The target was a DUF4326 domain-containing protein from Bacteroides sp.

Target sequence: MVVNLRKSNYNIYIGRGSKWGNPFIIGRDGNREEVIRKYREYIMQSDLLNDLEELRGKVLGCFCKPKACHGDVLVELLKRK

Starting binder: GELSDEEMEREVTRFMELVQREFLRRYPRELKSLSKSAALRLFLAFAERMADEHGERSLGIPRDVIAAQHENLFRRVN

Predicted starting complex, target first:
């Protein structure tokens, strides 16, 4: 679902600068786990949740994988019943 | 590669932030006055020209990454 855009084909870029990007910076805003938690809170309060279906069935590209990233949050939200 | 994924993300982010700021300075009305597709074409051409001028073509930023920057900027302005 989420791939490293330098290593695999993808459909939708979700990294920084896109509407799906994580505005929190590792180091400045916490460690990797903390910025992902902050992203979860951020996206849950965002109008972007109304657009979440745009991502269903798509391969999401970012620079992050194989490390954990905000894309994992988006995939999790898409899997909710 | 030469840059780690984290270093590449930082460099791409830095450059794309510069492109967005300079685009708005050079074309302050165009995100509101042009169609979305025309604004995208202008943004892509501008980003390519800036990459040449700043010697950043080695970043190899995919067109889809650049287009995503424009889409978000267009959304925020409109």
């Amino acid at each position: 679902m989420v791939v490293n855009l330098r290593k695999s084909n993808y459909n939708i870029y979700i990294g920084r600068g896109s509407k799906w990007g994580n505005p929190f910076i590792i180091g400045r805003d916490g460690n990797r786990e903390e910025v992902i938690r902050k992203y979860r809170e951020y996206i849950m309060q965002s109008d972007l949740l109304n657009d979440l279906e745009e991502l269903r069935g798509k391969v999401l590209g970012c620079f992050c994988k194989p490390k954990a990233c905000h894309g994992d949050v988006l995939v999790e939200l898409l899997k909710r019943k | 590669g030469e840059l780690s994924d984290e270093e590449m993300e930082r460099e791409v982010t830095r450059f794309m932030e510069l492109v967005q700021r300079e685009f708005l300075r050079r074309y302050p009305r165009e995100l509101k006055s042009l169609s979305k597709s025309a604004a995208l074409r202008l943004f892509l051409a501008f980003a390519e020209r800036m990459a040449d001028e700043h010697g950043e073509r080695s970043l190899g930023i995919p067109r889809d990454v650049i287009a995503a920057q424009h889409e978000n900027l267009f959304r925020r302005v409109n």

Every structure and every verdict on binding came from computation, not measurement.

## Pro62Ser/Val65Phe

In the starting binder, the first baseline, loop residue Pro62 grazed target Leu5 and Tyr10, while Val65 in helix 4 rested on target Tyr13. Pro62Ser/Val65Phe was predicted to leave the binder holding the target far less tightly. No reliable pose emerged; phenylalanine may have been too bulky beside the tyrosine.

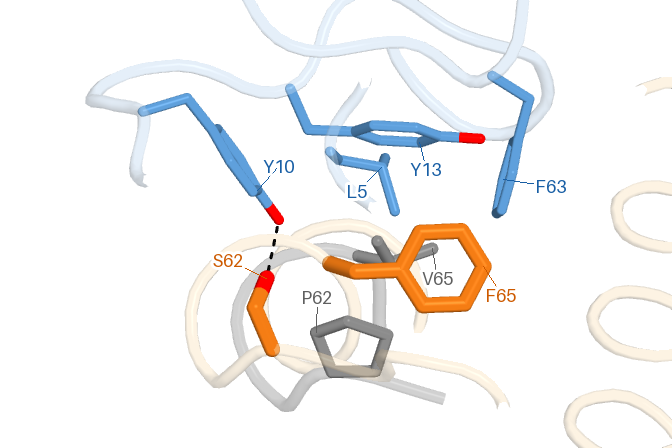
Val65Phe and Pro62Ser, with old side chains gray, new ones orange, and target Leu5, Tyr10, Tyr13 and Phe63 blue. Throughout, dashed lines are the polar contacts of just the one model drawn; only those that persist from model to model count as bonds in the text.

## Val12Ile/Gln69Trp

Val12 in helix 1 lay against target Phe63; Gln69 in helix 4 touched target Gly17 and hydrogen-bonded to the backbone of target Arg16. The computed interface of Val12Ile/Gln69Trp was better than the baseline's, and both replacements were kept. Ile12 and Trp69 retained the Phe63 and Gly17 contacts, respectively, perhaps burying more surface. Elsewhere, binder Asp64 gained a hydrogen bond to target Tyr10, while binder Glu9 lost its salt bridge to target Arg16.

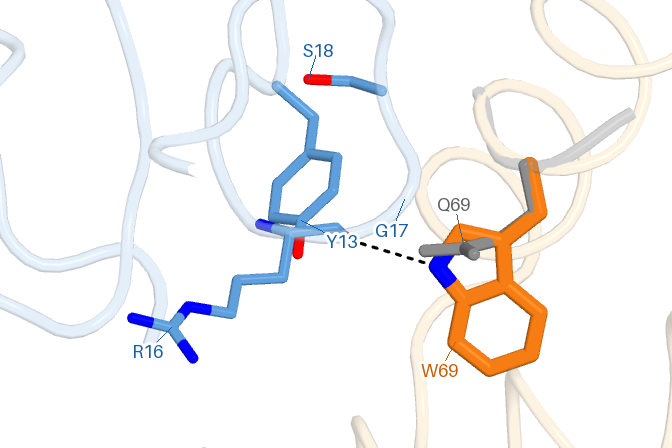
Gln69Trp with target Tyr13, Arg16, Gly17 and Ser18.

## Glu9Gln/Ala68Thr

Glu9 in helix 1 contacted target Phe63, and Ala68 in helix 4 met target Ser18. Relative to the baseline, Glu9Gln/Ala68Thr made a much poorer predicted binder. The mutant could not be placed with confidence; either the lost charge or threonine's branching might have been responsible.

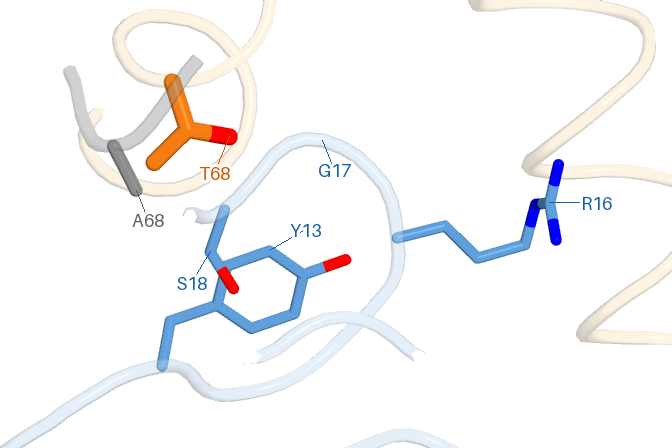
Ala68Thr with target Tyr13, Arg16, Gly17 and Ser18.

## Glu6Asp/Met8Phe/Val65Thr

In helix 1, Glu6 formed a salt bridge with target Lys67 and Met8 lay against target Arg6 and Phe63; binder Val65 touched target Tyr13. With Glu6Asp/Met8Phe/Val65Thr, recognition was expected to deteriorate. Asp6 paired with target Arg32 instead, while Phe8 and Thr65 kept the old partners. Two hydrogen bonds, to target Arg6 and Gly17, disappeared, suggesting a less exact fit.

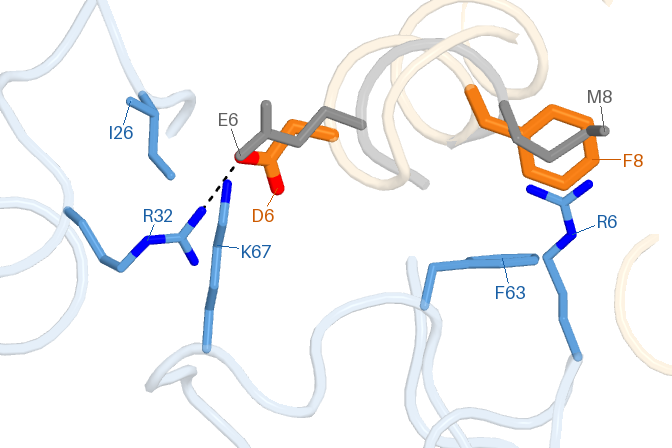
Met8Phe and Glu6Asp with target Arg6, Arg32, Phe63 and Lys67.

## Leu3Ile/Glu9Ala

The backbone of loop residue Leu3 hydrogen-bonded to target Arg6, and binder Glu9 touched target Phe63. Versus the baseline, Leu3Ile/Glu9Ala was modelled as binding far worse. Neither new residue held a lasting contact, and binder Met8 also left Phe63. Alanine was presumably too short to reach that ring, and isoleucine may have altered the loop.

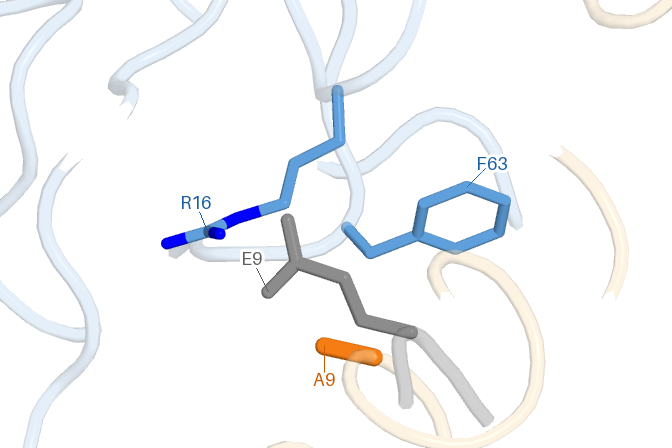
Glu9Ala with target Arg16 and Phe63.

## Ser4Leu/Met8His/Arg75Met

Loop residue Ser4 brushed target Arg6, binder Met8 met target Arg6 and Phe63, and Arg75 in helix 4 leaned on target Lys19. Set against the baseline, Ser4Leu/Met8His/Arg75Met was a roughly equivalent predicted binder and was not adopted. His8 kept both partners, whereas Leu4 and Met75 had no stable ones. The original side chains seemed replaceable, although new packing elsewhere may have offset losses.

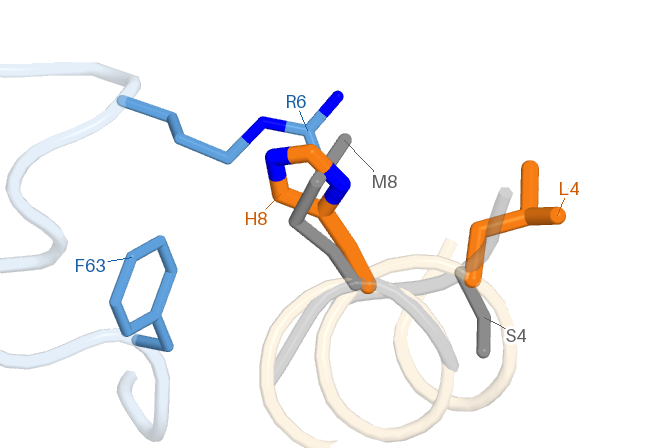
Met8His and Ser4Leu with target Arg6 and Phe63.

## Ser4Ala/Glu6Asp

Binder Ser4 skimmed target Arg6, and binder Glu6 paired with target Lys67. Ser4Ala/Glu6Asp was predicted to leave the target less tightly bound. Asp6 bridged to both target Arg32 and Lys67, but Ala4 made no steady contact, and binder Leu3, Asp5 and Met8 lost interactions with target Arg6. The extra salt bridge apparently could not compensate.

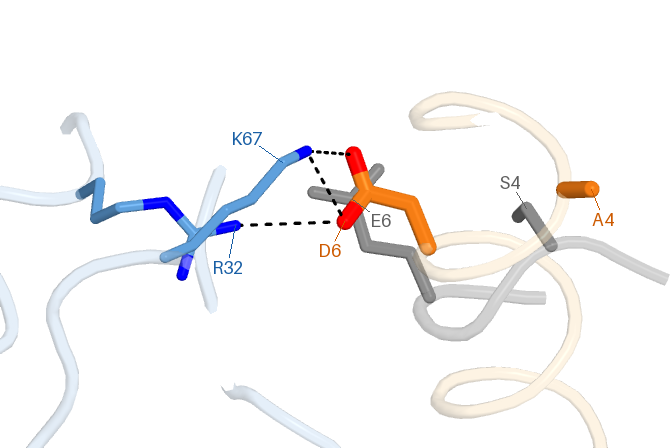
Glu6Asp and Ser4Ala with target Arg32 and Lys67.

## Ser4His/Glu9Ile/Ala68Ile

Binder Ser4 lay at the edge of target Arg6, while binder Glu9 and Ala68 met target Phe63 and Ser18, respectively. The modelled interface of Ser4His/Glu9Ile/Ala68Ile was far worse than the baseline's. His4 found no steady partner; both isoleucines kept the old contacts, and Ile68 added target Tyr13. The binder shifted, possibly to accommodate the bulk, and its Asp5 lost bonds to target Asn4 and Arg6.

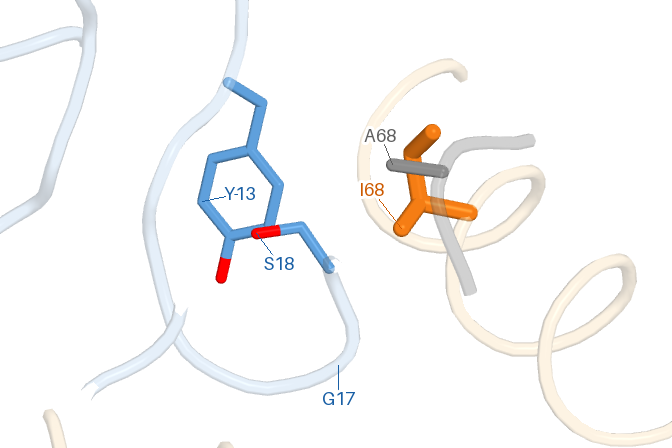
Ala68Ile with target Tyr13, Gly17 and Ser18.

## Glu6Gln/Glu9Lys

Binder Glu6 paired with target Lys67, and binder Glu9 rested on target Phe63. Compared with the baseline, Glu6Gln/Glu9Lys made a far poorer binder in the prediction. Gln6 only grazed target Ile26, while Lys9 still reached Phe63 but lay near target Arg32. A lost salt bridge and repulsion between positive charges were plausible causes.

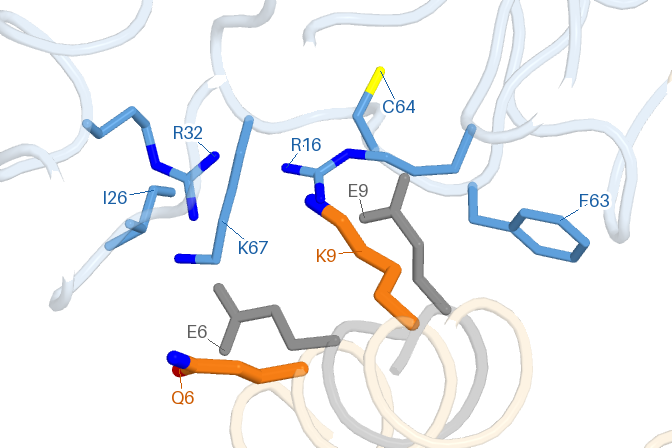
Glu9Lys and Glu6Gln with target Arg16, Ile26, Arg32, Phe63 and Lys67.

## Leu24Glu/Ala51Glu

Neither Leu24 in helix 1 nor Ala51 in helix 3 consistently touched the target. With Leu24Glu/Ala51Glu, recognition was expected to improve, and this mutant became the baseline. The glutamates also stayed outside the interface, although binder Glu9 and Trp69 gained packing against target Arg16. Added negative charge may have suited the basic site from a distance, but no direct contact explained the gain.

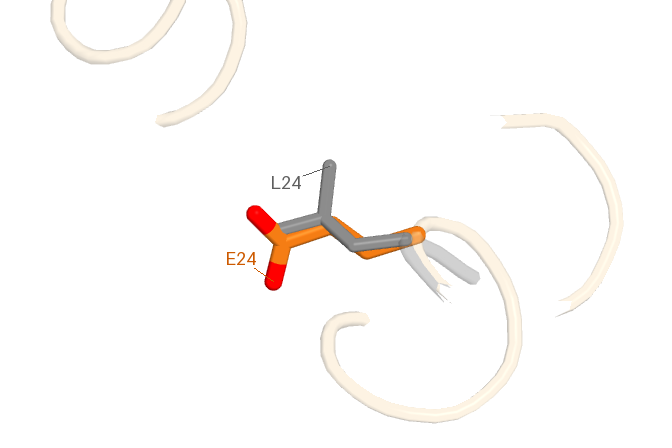
Leu24Glu, with no target residue near enough to be drawn.

## Ala68Leu/Asn72Gln

In helix 4, Ala68 touched target Ser18, while Asn72 met target Ser18 and Lys19 and hydrogen-bonded to the backbone of target Gly17. Versus the baseline, Ala68Leu/Asn72Gln was computed to bind far worse. No dependable pose resulted; longer side chains may not have fitted so close to the target's loop.

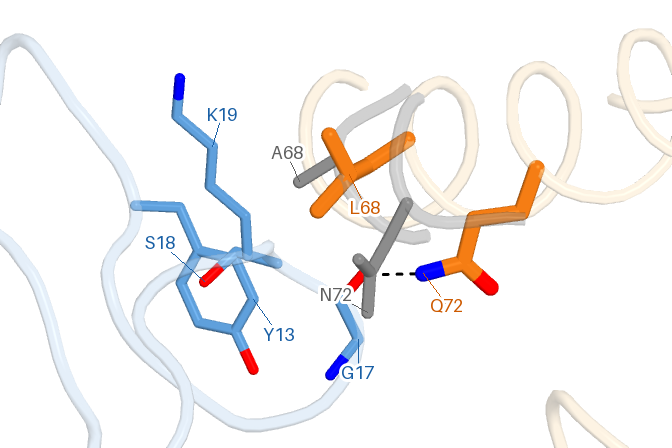
Ala68Leu and Asn72Gln with target Tyr13, Gly17, Ser18 and Lys19.

## Glu9Val/Thr13Gln

In helix 1, Glu9 lay against target Arg16 and Phe63, and Thr13 just reached the same arginine. Set against the baseline, Glu9Val/Thr13Gln was a much weaker predicted binder. Its placement was uncertain, so contacts offered no explanation, though valine lacked both the reach and the charge of glutamate.

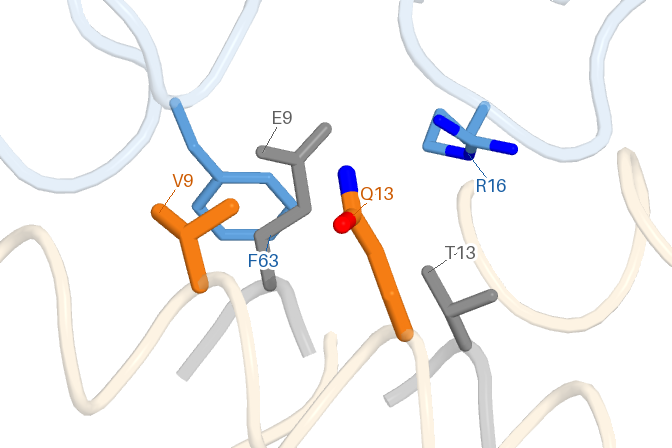
Glu9Val and Thr13Gln with target Arg16 and Phe63.

## Glu6Gln/Ile12Ser

Binder Glu6 now formed salt bridges with target Arg32 and Lys67, and binder Ile12 contacted target Phe63. Glu6Gln/Ile12Ser was predicted to loosen binding greatly. Gln6 had no lasting partner, Ser12 still touched Phe63, and binder Trp69 lost its hold on target Arg16. The missing charge and a small polar group against the ring could both have contributed.

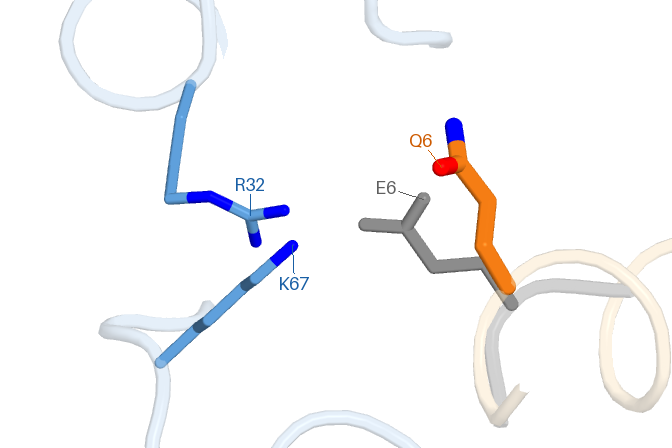
Glu6Gln with target Arg32 and Lys67.

## Pro62Glu/Ala68Val

Binder Pro62 brushed target Tyr10, and binder Ala68 sat against target Ser18. The computed interface of Pro62Glu/Ala68Val was worse than the baseline's. Glu62 touched target Leu5 and formed a salt bridge with target Arg6, while Val68 added target Tyr13 and Gly17. Binder Leu3, Ser4 and Asp5 lost their bonds to Arg6, suggesting that Glu62 competed for it.

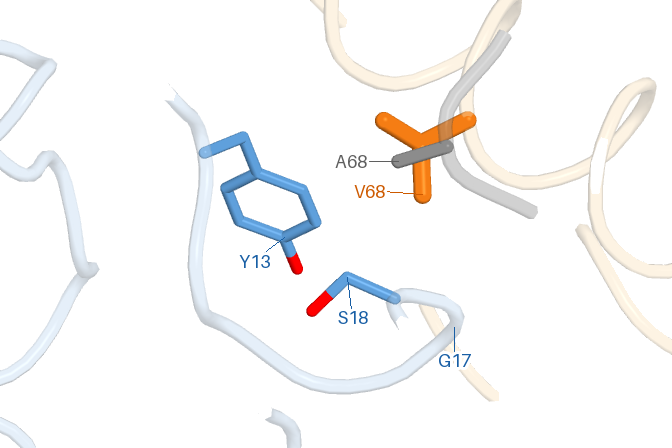
Ala68Val with target Tyr13, Gly17 and Ser18.

## Leu3Gln/Pro62Val

Binder Leu3 bonded through its backbone to target Arg6, and binder Pro62 lightly touched target Tyr10. Relative to the baseline, Leu3Gln/Pro62Val made a far poorer modelled binder. Gln3 merely grazed target Lys67, and Val62 remained marginal. Neither binder residue 3 nor 4 still bonded to Arg6, so the amino-terminal loop had perhaps rearranged.

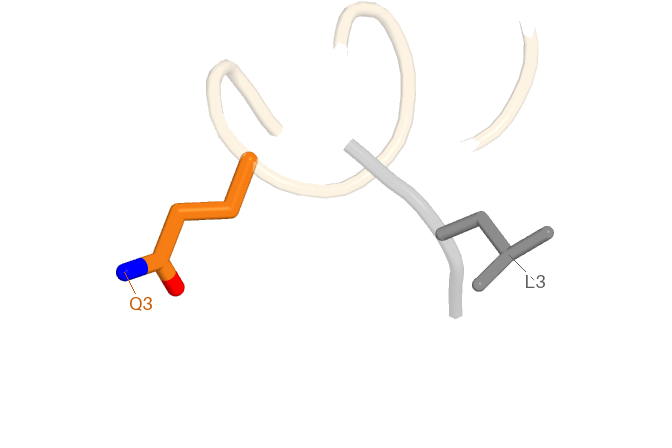
Leu3Gln, with the old binder laid onto the new pose and no target residue near enough to be drawn.

## Asp64Asn/Arg75Gln

In helix 4, Asp64 lay against and hydrogen-bonded to target Tyr10, while Arg75 skimmed target Lys19. With Asp64Asn/Arg75Gln, recognition was expected to deteriorate sharply. Asn64 preserved both interactions, but Gln75 had no steady contact, and binder Asn72 lost its packing against target Ser18 and Lys19. That end of the helix may have loosened.

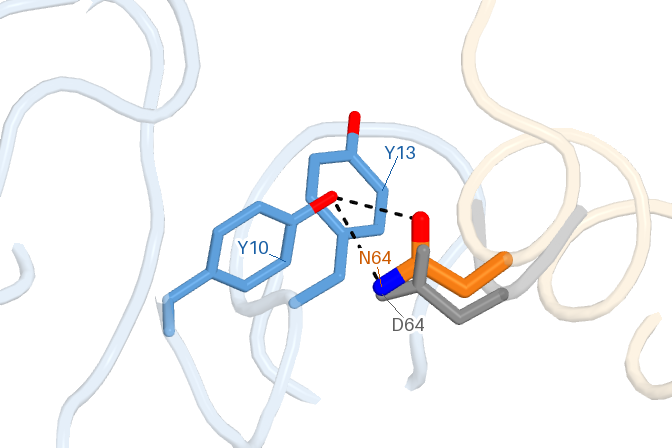
Asp64Asn with target Tyr10 and Tyr13.

## Glu17Thr/Asp64Asn/Ala67Arg

Glu17 in helix 1 and Ala67 in helix 4 had no regular target partners, while binder Asp64 hydrogen-bonded to target Tyr10. Versus the baseline, Glu17Thr/Asp64Asn/Ala67Arg was predicted to bind better, and all three replacements were kept. Asn64 touched Tyr10 without the hydrogen bond, and Thr17 and Arg67 made no steady contacts, leaving the gain unexplained. Since the preceding mutant also carried Asp64Asn, the accompanying replacements probably made the difference.

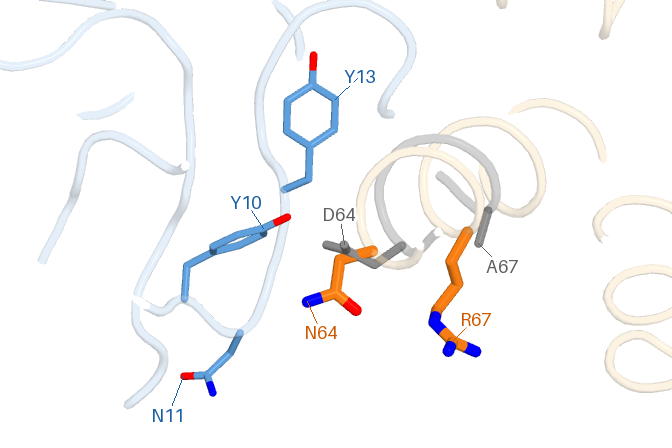
Asp64Asn and Ala67Arg with target Tyr10, Asn11 and Tyr13.

## The final design

The best design combined Val12Ile/Gln69Trp, Leu24Glu/Ala51Glu and Glu17Thr/Asp64Asn/Ala67Arg. It was predicted to bind far better than the starting binder, with a confidently modelled interface.

Final sequence: GELSDEEMEREITRFMTLVQREFERRYPRELKSLSKSAALRLFLAFAERMEDEHGERSLGIPRNVIRAWHENLFRRVN

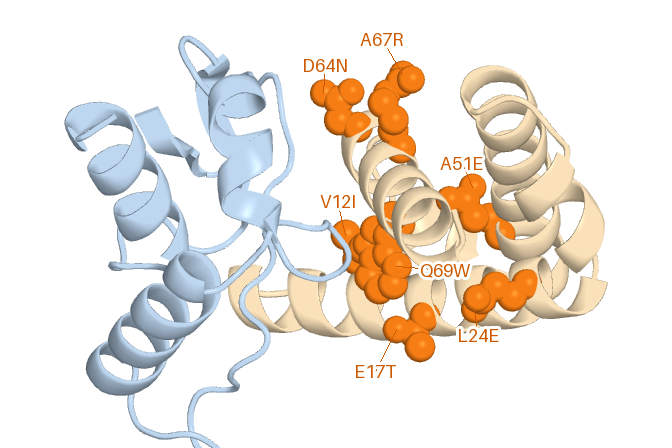
The final complex, with the target pale blue, the binder pale orange and side chains differing from the start as orange spheres.

## What the predictions favored

At the binder's amino terminus, the predictions favored holding target Arg6 through the backbones of Leu3 and Ser4 and the carboxylate of Asp5, which also bonded to target Asn4. Binder Met8, Glu9 and Ile12 covered target Phe63, with a hydrophobic side chain apparently preferred at position 12 and histidine tolerated at 8. Glutamate seemed best at positions 6 and 9, near the target's basic residues.

Along helix 4, the favored arrangement set Asn64 on target Tyr10, compact Val65 on target Tyr13, small Ala68 beside target Ser18, and aromatic Trp69 over target Arg16 and Gly17. Binder Asn72 supplied a hydrogen bond to that glycine's backbone, and binder Arg75 reached target Lys19.

The predictions argued against enlarging binder Ala68, placing positive charge at position 9, or replacing binder Leu3, Glu6, Glu9, Pro62 or Val65, although no replacement was tested alone. Extra contacts did not ensure better predicted binding, particularly when they came at the expense of the original grip on target Arg6.